# Nanobody mutations at the surface of a bacterial nucleotidyltransferase domain-containing protein

The surface covered by this nanobody (VHH) comprises one face of a helix, the loop that follows it and the start of a strand, with a second loop alongside. The target is a bacterial nucleotidyltransferase domain-containing protein, and the sequence used may be one domain of it. All structures here are computer models, and every effect on binding is predicted from them, not measured.

Target sequence: MLSETDQQIVNRFKGLLHEQGVPVEDLIVFGSRARGDAETDSDLDILIVVSRKDKEVVRIVDHCAWEIGFNESIIIQPVVMTHQQAYESPERVSLLMQAVREEGVHV

Starting nanobody: QVQLQESGGGLVQPGGSLRLSCAASGFAFSSAFLRWYRQAPGEEREFVAFIIGPKARTNYADSVKGRFTISRDNGKNTLYLQMNSLKPEDTAVYFCVAEFGPDYISWGQGTQVTVSS

Co-folded model of the target and the binder:
């Protein structure tokens, strides 16, 4: 469960991704901030599921994460996957995707 | 041109203190993610501390927590590292590091800190 502050940060991040044309299908916070056991200095781990993934999409996501994180004084750690990578391929059974399924907060 | 110049290193006894400074120019200092790293002889560079964003959130390597304090003065474009309760294992070259987005990281030249009896 996300704190009110974390929800506001994620909303700003989502807004910026949309503004920059990233084809976002889903945003999922995972890790300690999703579990509710985060410290104030914990990273914000977020999976961005996109309809297409290329070098430019990844670059834009990285820049958006850096900009929002800097302005909010936190480190945002984005992971970018296509729908297929997240839900339909061998990556769906990875330790990362297991954490996302078990503790992820869809935003 | 981005420039980072560390100073304040030197020889100090165990238990002593030093304050490192990093004078920065050529970029918007208040918009940079700022860090200290160190490198002991024969070892890889090791994270020491960072300060990020308008709220000046800080974090430290476990080995220095409670002894070192990172700070900055945006008016002077200067990053600081206050080092207290120094130990021989803190002996290293200390580097100032500035990041200006995910694609641009600049390193200073380093300043030597030597802690010995």

Numbering is sequential along each chain and follows no antibody scheme. The target helix presents Asp62, His63, Trp66, Phe70 and Asn71, followed by Ser73 and Ile74 in the loop and Ile75 in the strand. The second loop carries Thr40 and Asp41. Mutations are always in the binder, and each variant is compared with its parent, the best design up to that point.

## The aromatic face of the helix

E99D seems to diminish affinity. In the parent, Glu99 of CDR3 hydrogen-bonds to target Trp66, whereas the variant cannot be placed reliably on the target. Aspartate keeps the charge but is one methylene shorter, so its carboxylate may fall short of the indole NH.

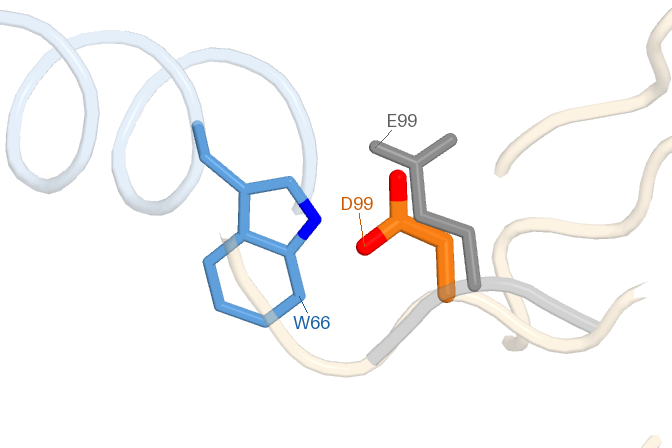
The E99D site beside target Trp66, with the old side chain gray, the new one orange and target residues blue. Here and below, any dashes link polar atoms that lie close in one sampled model; the discussion ignores those that don't recur across predictions.

The F33I variant is predicted to bind far better than the parent. Phe33 of CDR1 rests against target Ile75, while Ile33 lies against Trp66 and Phe70, and binder Glu99 gains packing with Trp66. A compact, branched hydrocarbon probably fits against these two aromatic side chains more closely than a rigid ring can. F33I is carried forward.

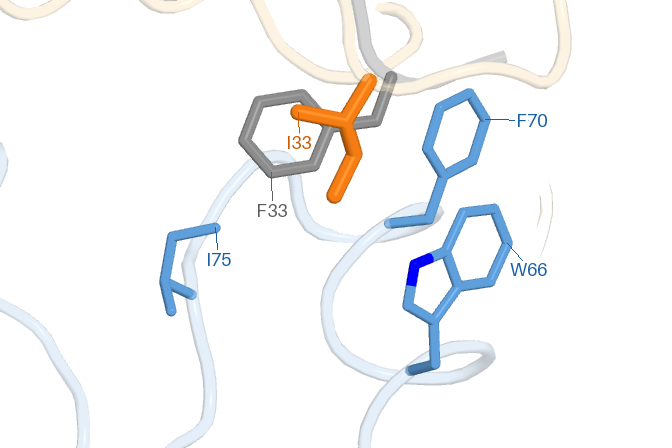
F33I with target Trp66, Phe70 and Ile75.

Predicted affinity following S31T turns out lower. Both serine and threonine at this CDR1 position only graze target Trp66 and Phe70. The added methyl group makes no new contact, and the interface offers no explanation for the decline.

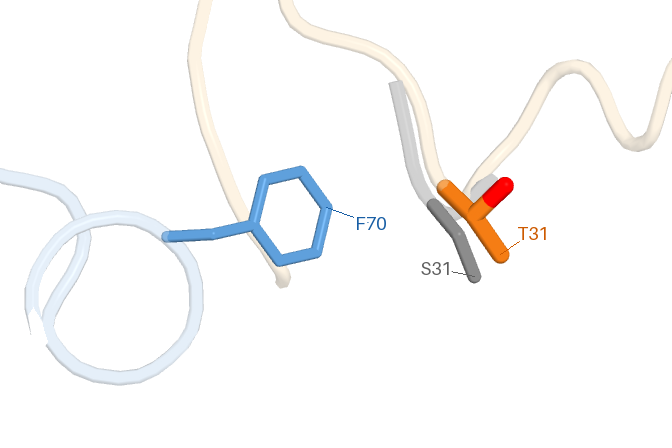
S31T beside target Phe70.

## CDR2 and the loop around target Ser73

Introducing G53Y+R57L gives a large decline in predicted binding. In the parent, binder Gly53 skirts target Phe70 and Ser73, and binder Arg57 leans on Ser73 despite the nearby positive charge of target Arg33. The variant has no dependable binding mode. Tyrosine may crowd the space that glycine leaves, and leucine lacks the reach and polarity of arginine, but the two effects cannot be separated.

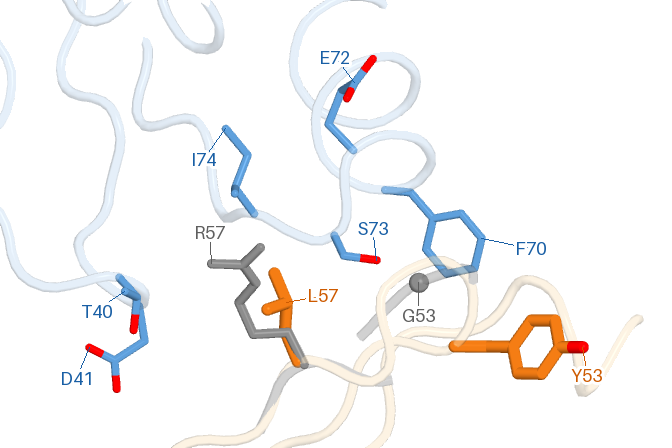
G53Y+R57L laid onto the parent's pose, with target Thr40, Asp41, Phe70 and Ser73 among the residues drawn.

In the R57Q+E99F variant, modelled recognition of the target is much poorer. Glutamine removes the like-charge pairing of binder Arg57 with target Arg33, but is a shorter partner for Ser73. Phenylalanine cannot accept the hydrogen bond that binder Glu99 receives from target Trp66. The complex is too uncertain to show new contacts, and either mutation could be responsible.

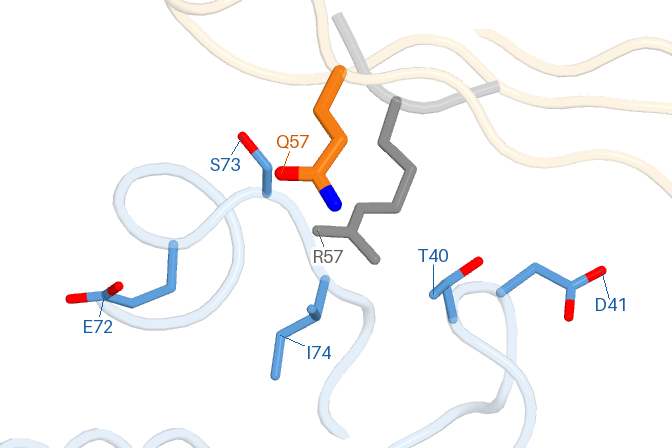
The R57Q site with target Thr40, Asp41, Glu72, Ser73 and Ile74.

In predicted binding, the K55Y variant is essentially unchanged. Like lysine, Tyr55 touches target Ser73 and forms a backbone hydrogen bond with it, and the new ring also meets Glu72. A main-chain bond can survive a change of side chain, which probably explains the tolerance. The parent retains Lys55.

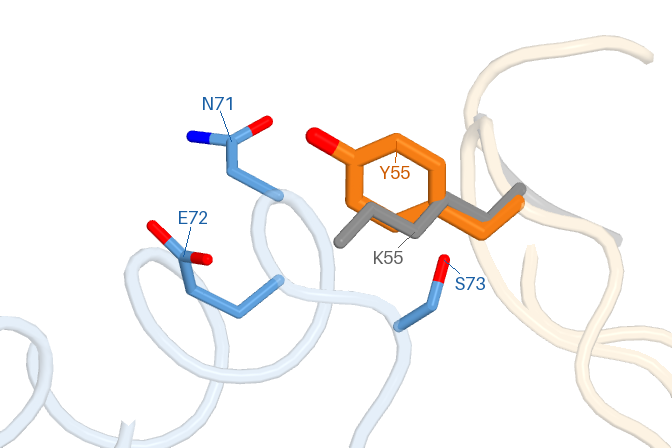
K55Y with target Asn71, Glu72 and Ser73.

## Along the helix and into the loop

I33A+G101N seems to weaken predicted affinity. Binder Ala33 only brushes target Trp66 and Phe70, against which isoleucine sits firmly. In CDR3, Asn101 reaches target His63, whereas glycine has just a marginal contact with Trp66. The lost hydrophobic packing plausibly outweighs the new contact, although this variant isolates neither mutation.

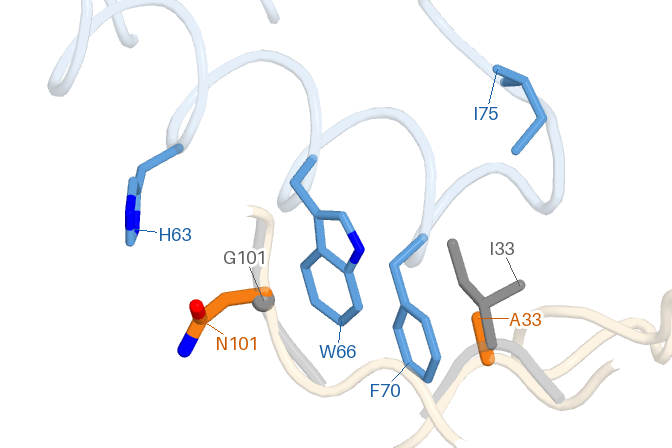
I33A+G101N with target His63, Trp66, Phe70 and Ile75.

Compared with the parent, the R57G variant is predicted to bind far worse. Glycine escapes the repulsion from target Arg33 but keeps hardly any contact with Ser73. Binder Ile33 also comes away from target Phe70, and a new salt bridge between binder Lys55 and target Glu72 does not compensate. The long arginine side chain may help seat the nanobody, at a benefit greater than its electrostatic cost.

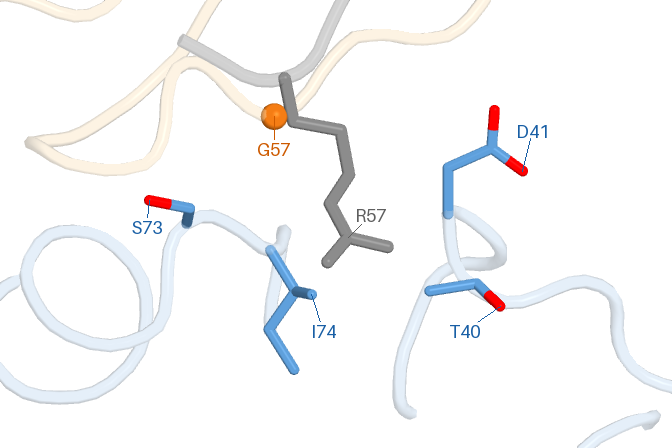
R57G with target Thr40, Asp41, Ser73 and Ile74.

Computed affinity following I52H turns out far lower. Binder Ile52 nestles among target Phe70, Ser73 and Ile74 and makes a backbone hydrogen bond with Ser73. With histidine, the model settles on no convincing arrangement. A flat, polar imidazole is probably a poor match for this largely hydrophobic junction of helix and loop.

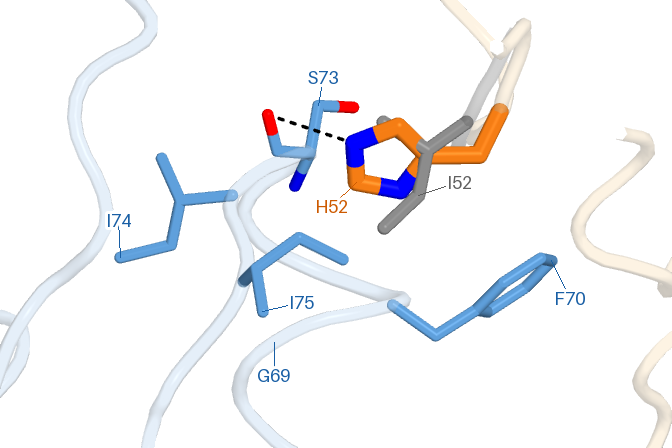
I52H with target Gly69, Phe70, Ser73, Ile74 and Ile75.

Introducing S31T+K55R brings a steep fall in expected binding. The parent's light contacts from Ser31 to target Trp66 and Phe70, and its bond from Lys55 to Ser73, give way to an unresolved interface. Both substitutions are conservative, and the contacts do not explain so large an effect. S31T alone is already unfavorable in this parent, so the loss cannot be assigned wholly to arginine.

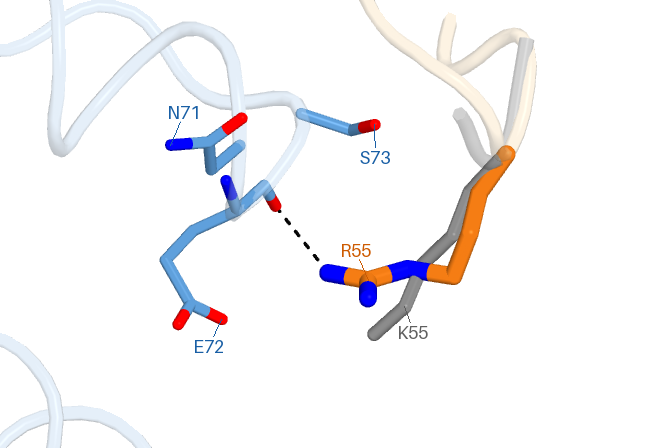
The K55R site with target Asn71, Glu72 and Ser73.

## CDR1 and CDR3 around the helix

In the F29V variant, predicted recognition of the target is better. Neither Phe29 nor Val29 of CDR1 touches the target consistently, and the only change in contacts is that binder Pro54 leaves target Phe70. This does not account for the gain, which may arise indirectly from the shape of CDR1. F29V joins F33I in the parent.

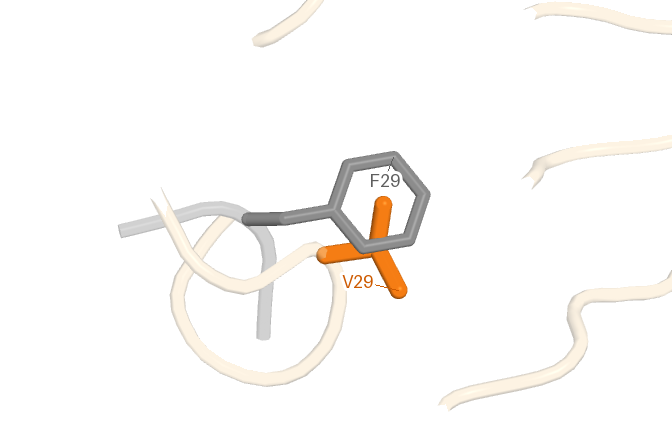
F29V, with no target residue close enough to be drawn.

In modelled binding, the P102S variant is severely impaired. Pro102 of CDR3 spans target Asp62, His63 and Trp66, while serine keeps only Asp62. A contact gained between binder Asn59 and target Asp41 does not make up the difference. Proline probably contributes both a nonpolar ring for the aromatic side chains and a backbone constraint that shapes CDR3.

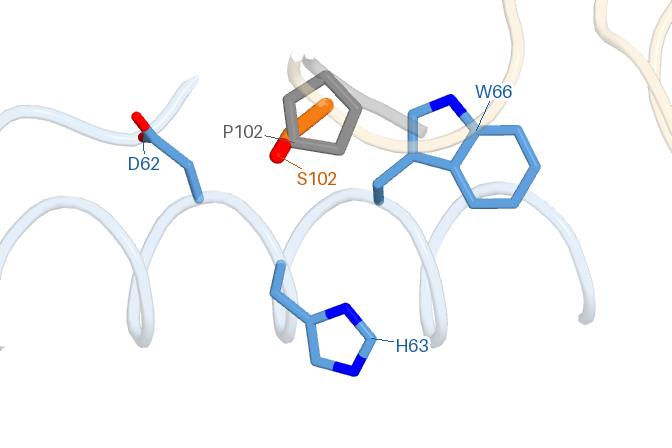
P102S with target Asp62, His63 and Trp66.

F100A appears to reduce computed affinity. Binder position 100 has only a glancing contact with target Trp66 before and after mutation, but other residues shift. Binder Ile52 gains target Ile75 and Pro54 regains Phe70, while Ile33 loses Phe70. The phenyl ring may therefore act indirectly, supporting the arrangement of the binding loops.

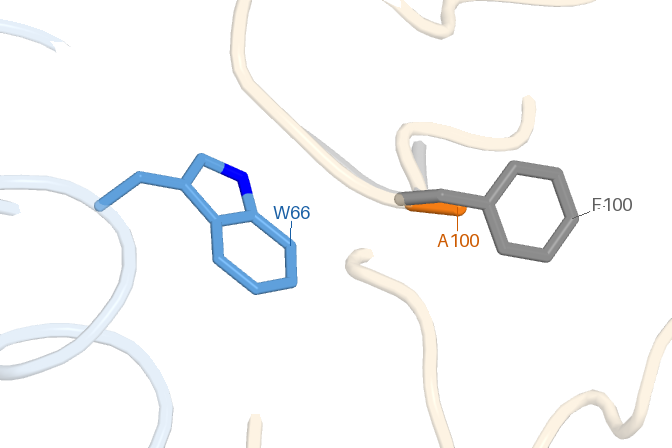
F100A beside target Trp66.

The A32W variant is predicted to bind much worse than the parent. Despite its size, Trp32 of CDR1 makes no more than the faint contact that alanine has with target Phe70. New contacts join binder Pro54, Asn59 and Phe100 to target Phe70, Asp41 and Trp66, respectively. However, binder Glu99 loses its packing with Trp66, and binder Arg57 leaves target Arg33 and gives up a hydrogen bond present in this parent, to the Thr40 backbone. The indole seems to be accommodated by disturbing the surrounding fit.

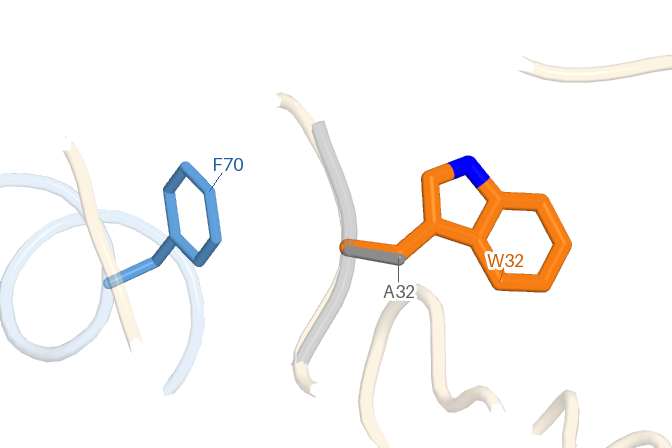
A32W beside target Phe70.

## The CDR2 turn and the flanking loops

Predicted affinity following K55L turns out about the same. Leu55 preserves both the contact and the backbone hydrogen bond with target Ser73, so, as with tyrosine, the positive charge appears dispensable. Binder Arg57 loses both its bond to target Thr40 and its proximity to Arg33, changes that may be minor or may offset each other. Lys55 stays in the parent.

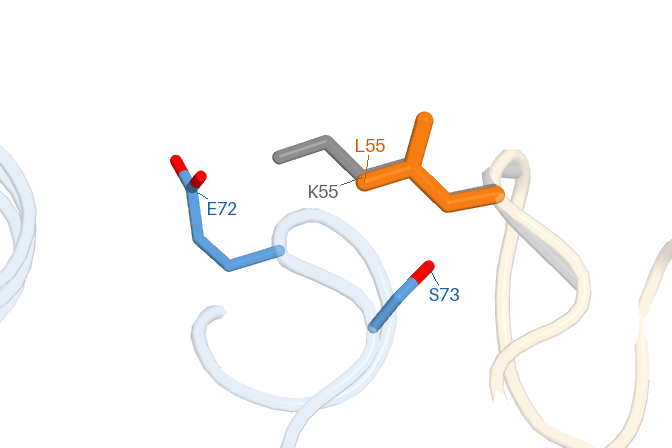
K55L with target Glu72 and Ser73.

Introducing I52P produces a large drop in computed binding. Proline still touches target Ser73 but loses Phe70, Ile74 and the backbone hydrogen bond. Binder Pro54 picks up Phe70 and Lys55 forms a salt bridge with target Glu72, without rescuing the variant. Proline has no amide hydrogen and less reach than isoleucine, so it probably compromises both the main-chain pairing and the hydrophobic fit.

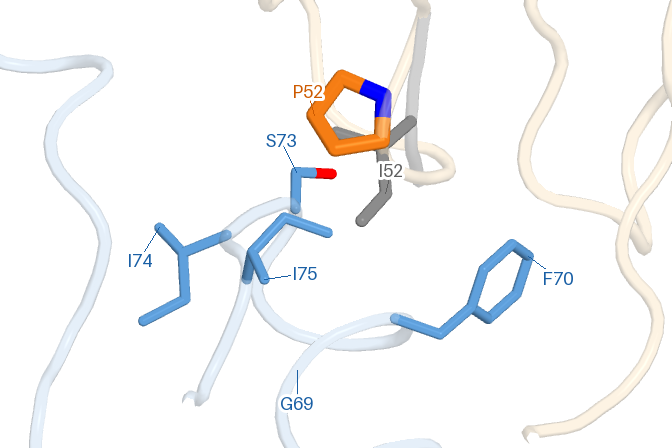
I52P with target Gly69, Phe70, Ser73, Ile74 and Ile75.

In the S31T+G101N variant, modelled recognition of the target is better. Binder Thr31, like serine, remains at the fringe of target Trp66 and Phe70, while Asn101 replaces the slight contact of glycine with Trp66 by packing against His63. This added contact is a plausible source of the gain, particularly as S31T alone is unfavorable in an earlier parent. However, G101N is never tested alone and the parent now includes F29V, so the credit belongs to the pair. Both mutations are carried forward.

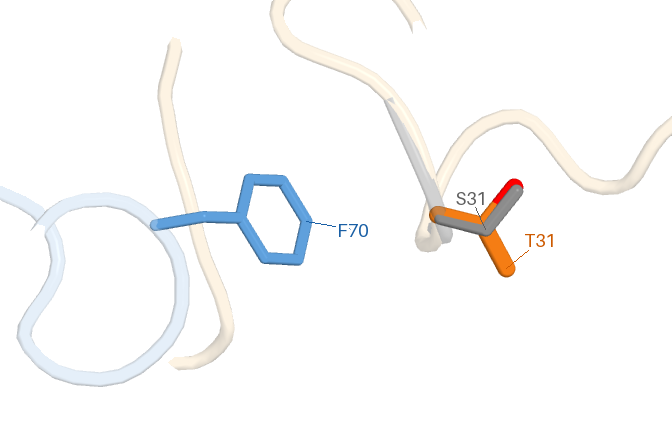
The S31T site beside target Phe70.

In expected binding, the P54D variant is strongly impaired. Pro54 of CDR2 rests against target Asn71, and with aspartate no trustworthy complex emerges. Losing the ring may loosen the CDR2 turn, and a carboxylate may be unwelcome at the C-terminal end of the target helix, near Glu72.

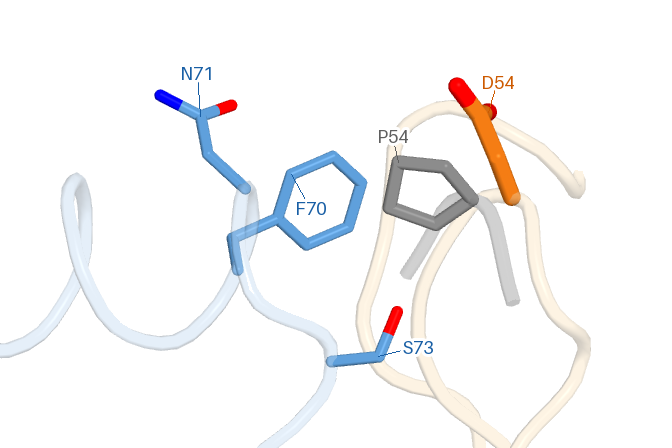
P54D with target Phe70, Asn71 and Ser73.

## The resulting interface

The best design overall is F29V+S31T+F33I+G101N. It is predicted to bind far better than the starting nanobody, and its interface is modelled with confidence.

Final nanobody: QVQLQESGGGLVQPGGSLRLSCAASGFAVSTAILRWYRQAPGEEREFVAFIIGPKARTNYADSVKGRFTISRDNGKNTLYLQMNSLKPEDTAVYFCVAEFNPDYISWGQGTQVTVSS

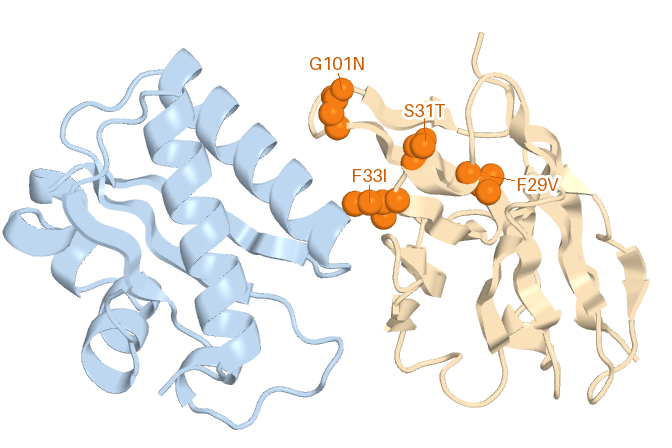
The whole final complex, with the target pale blue, the binder pale orange and side chains that differ from the start as orange spheres.

The predictions favor branched aliphatic side chains against the target's hydrophobic patch: binder Ile33 at Trp66 and Phe70, and Ile52 at Phe70 and Ile74, with a backbone hydrogen bond to Ser73. Binder Phe50, which is not varied, covers target Ile75. Along the helix, they favor the reach of binder Glu99 toward Trp66 and the ring of Pro102 across Asp62, His63 and Trp66. Target His63 also meets binder Asn101, favored in combination with Thr31, and hydrogen-bonds to the untested Asp103.

In CDR2, the models prefer Pro54 against target Asn71 and the long Arg57 against Ser73, even with target Arg33 nearby. Binder position 55 accepts lysine, tyrosine or leucine, each keeping the backbone bond. Away from the main contacts, they prefer valine at 29, alanine at 32 and phenylalanine at 100.

The predictions argue against shortening binder Glu99 or Arg57, replacing either proline with a small polar or acidic residue, placing histidine or proline at 52, and adding bulk at 32. On this surface, they favor preserving the close fit around target Trp66, Phe70 and Ser73 over trading it for contacts at the edge.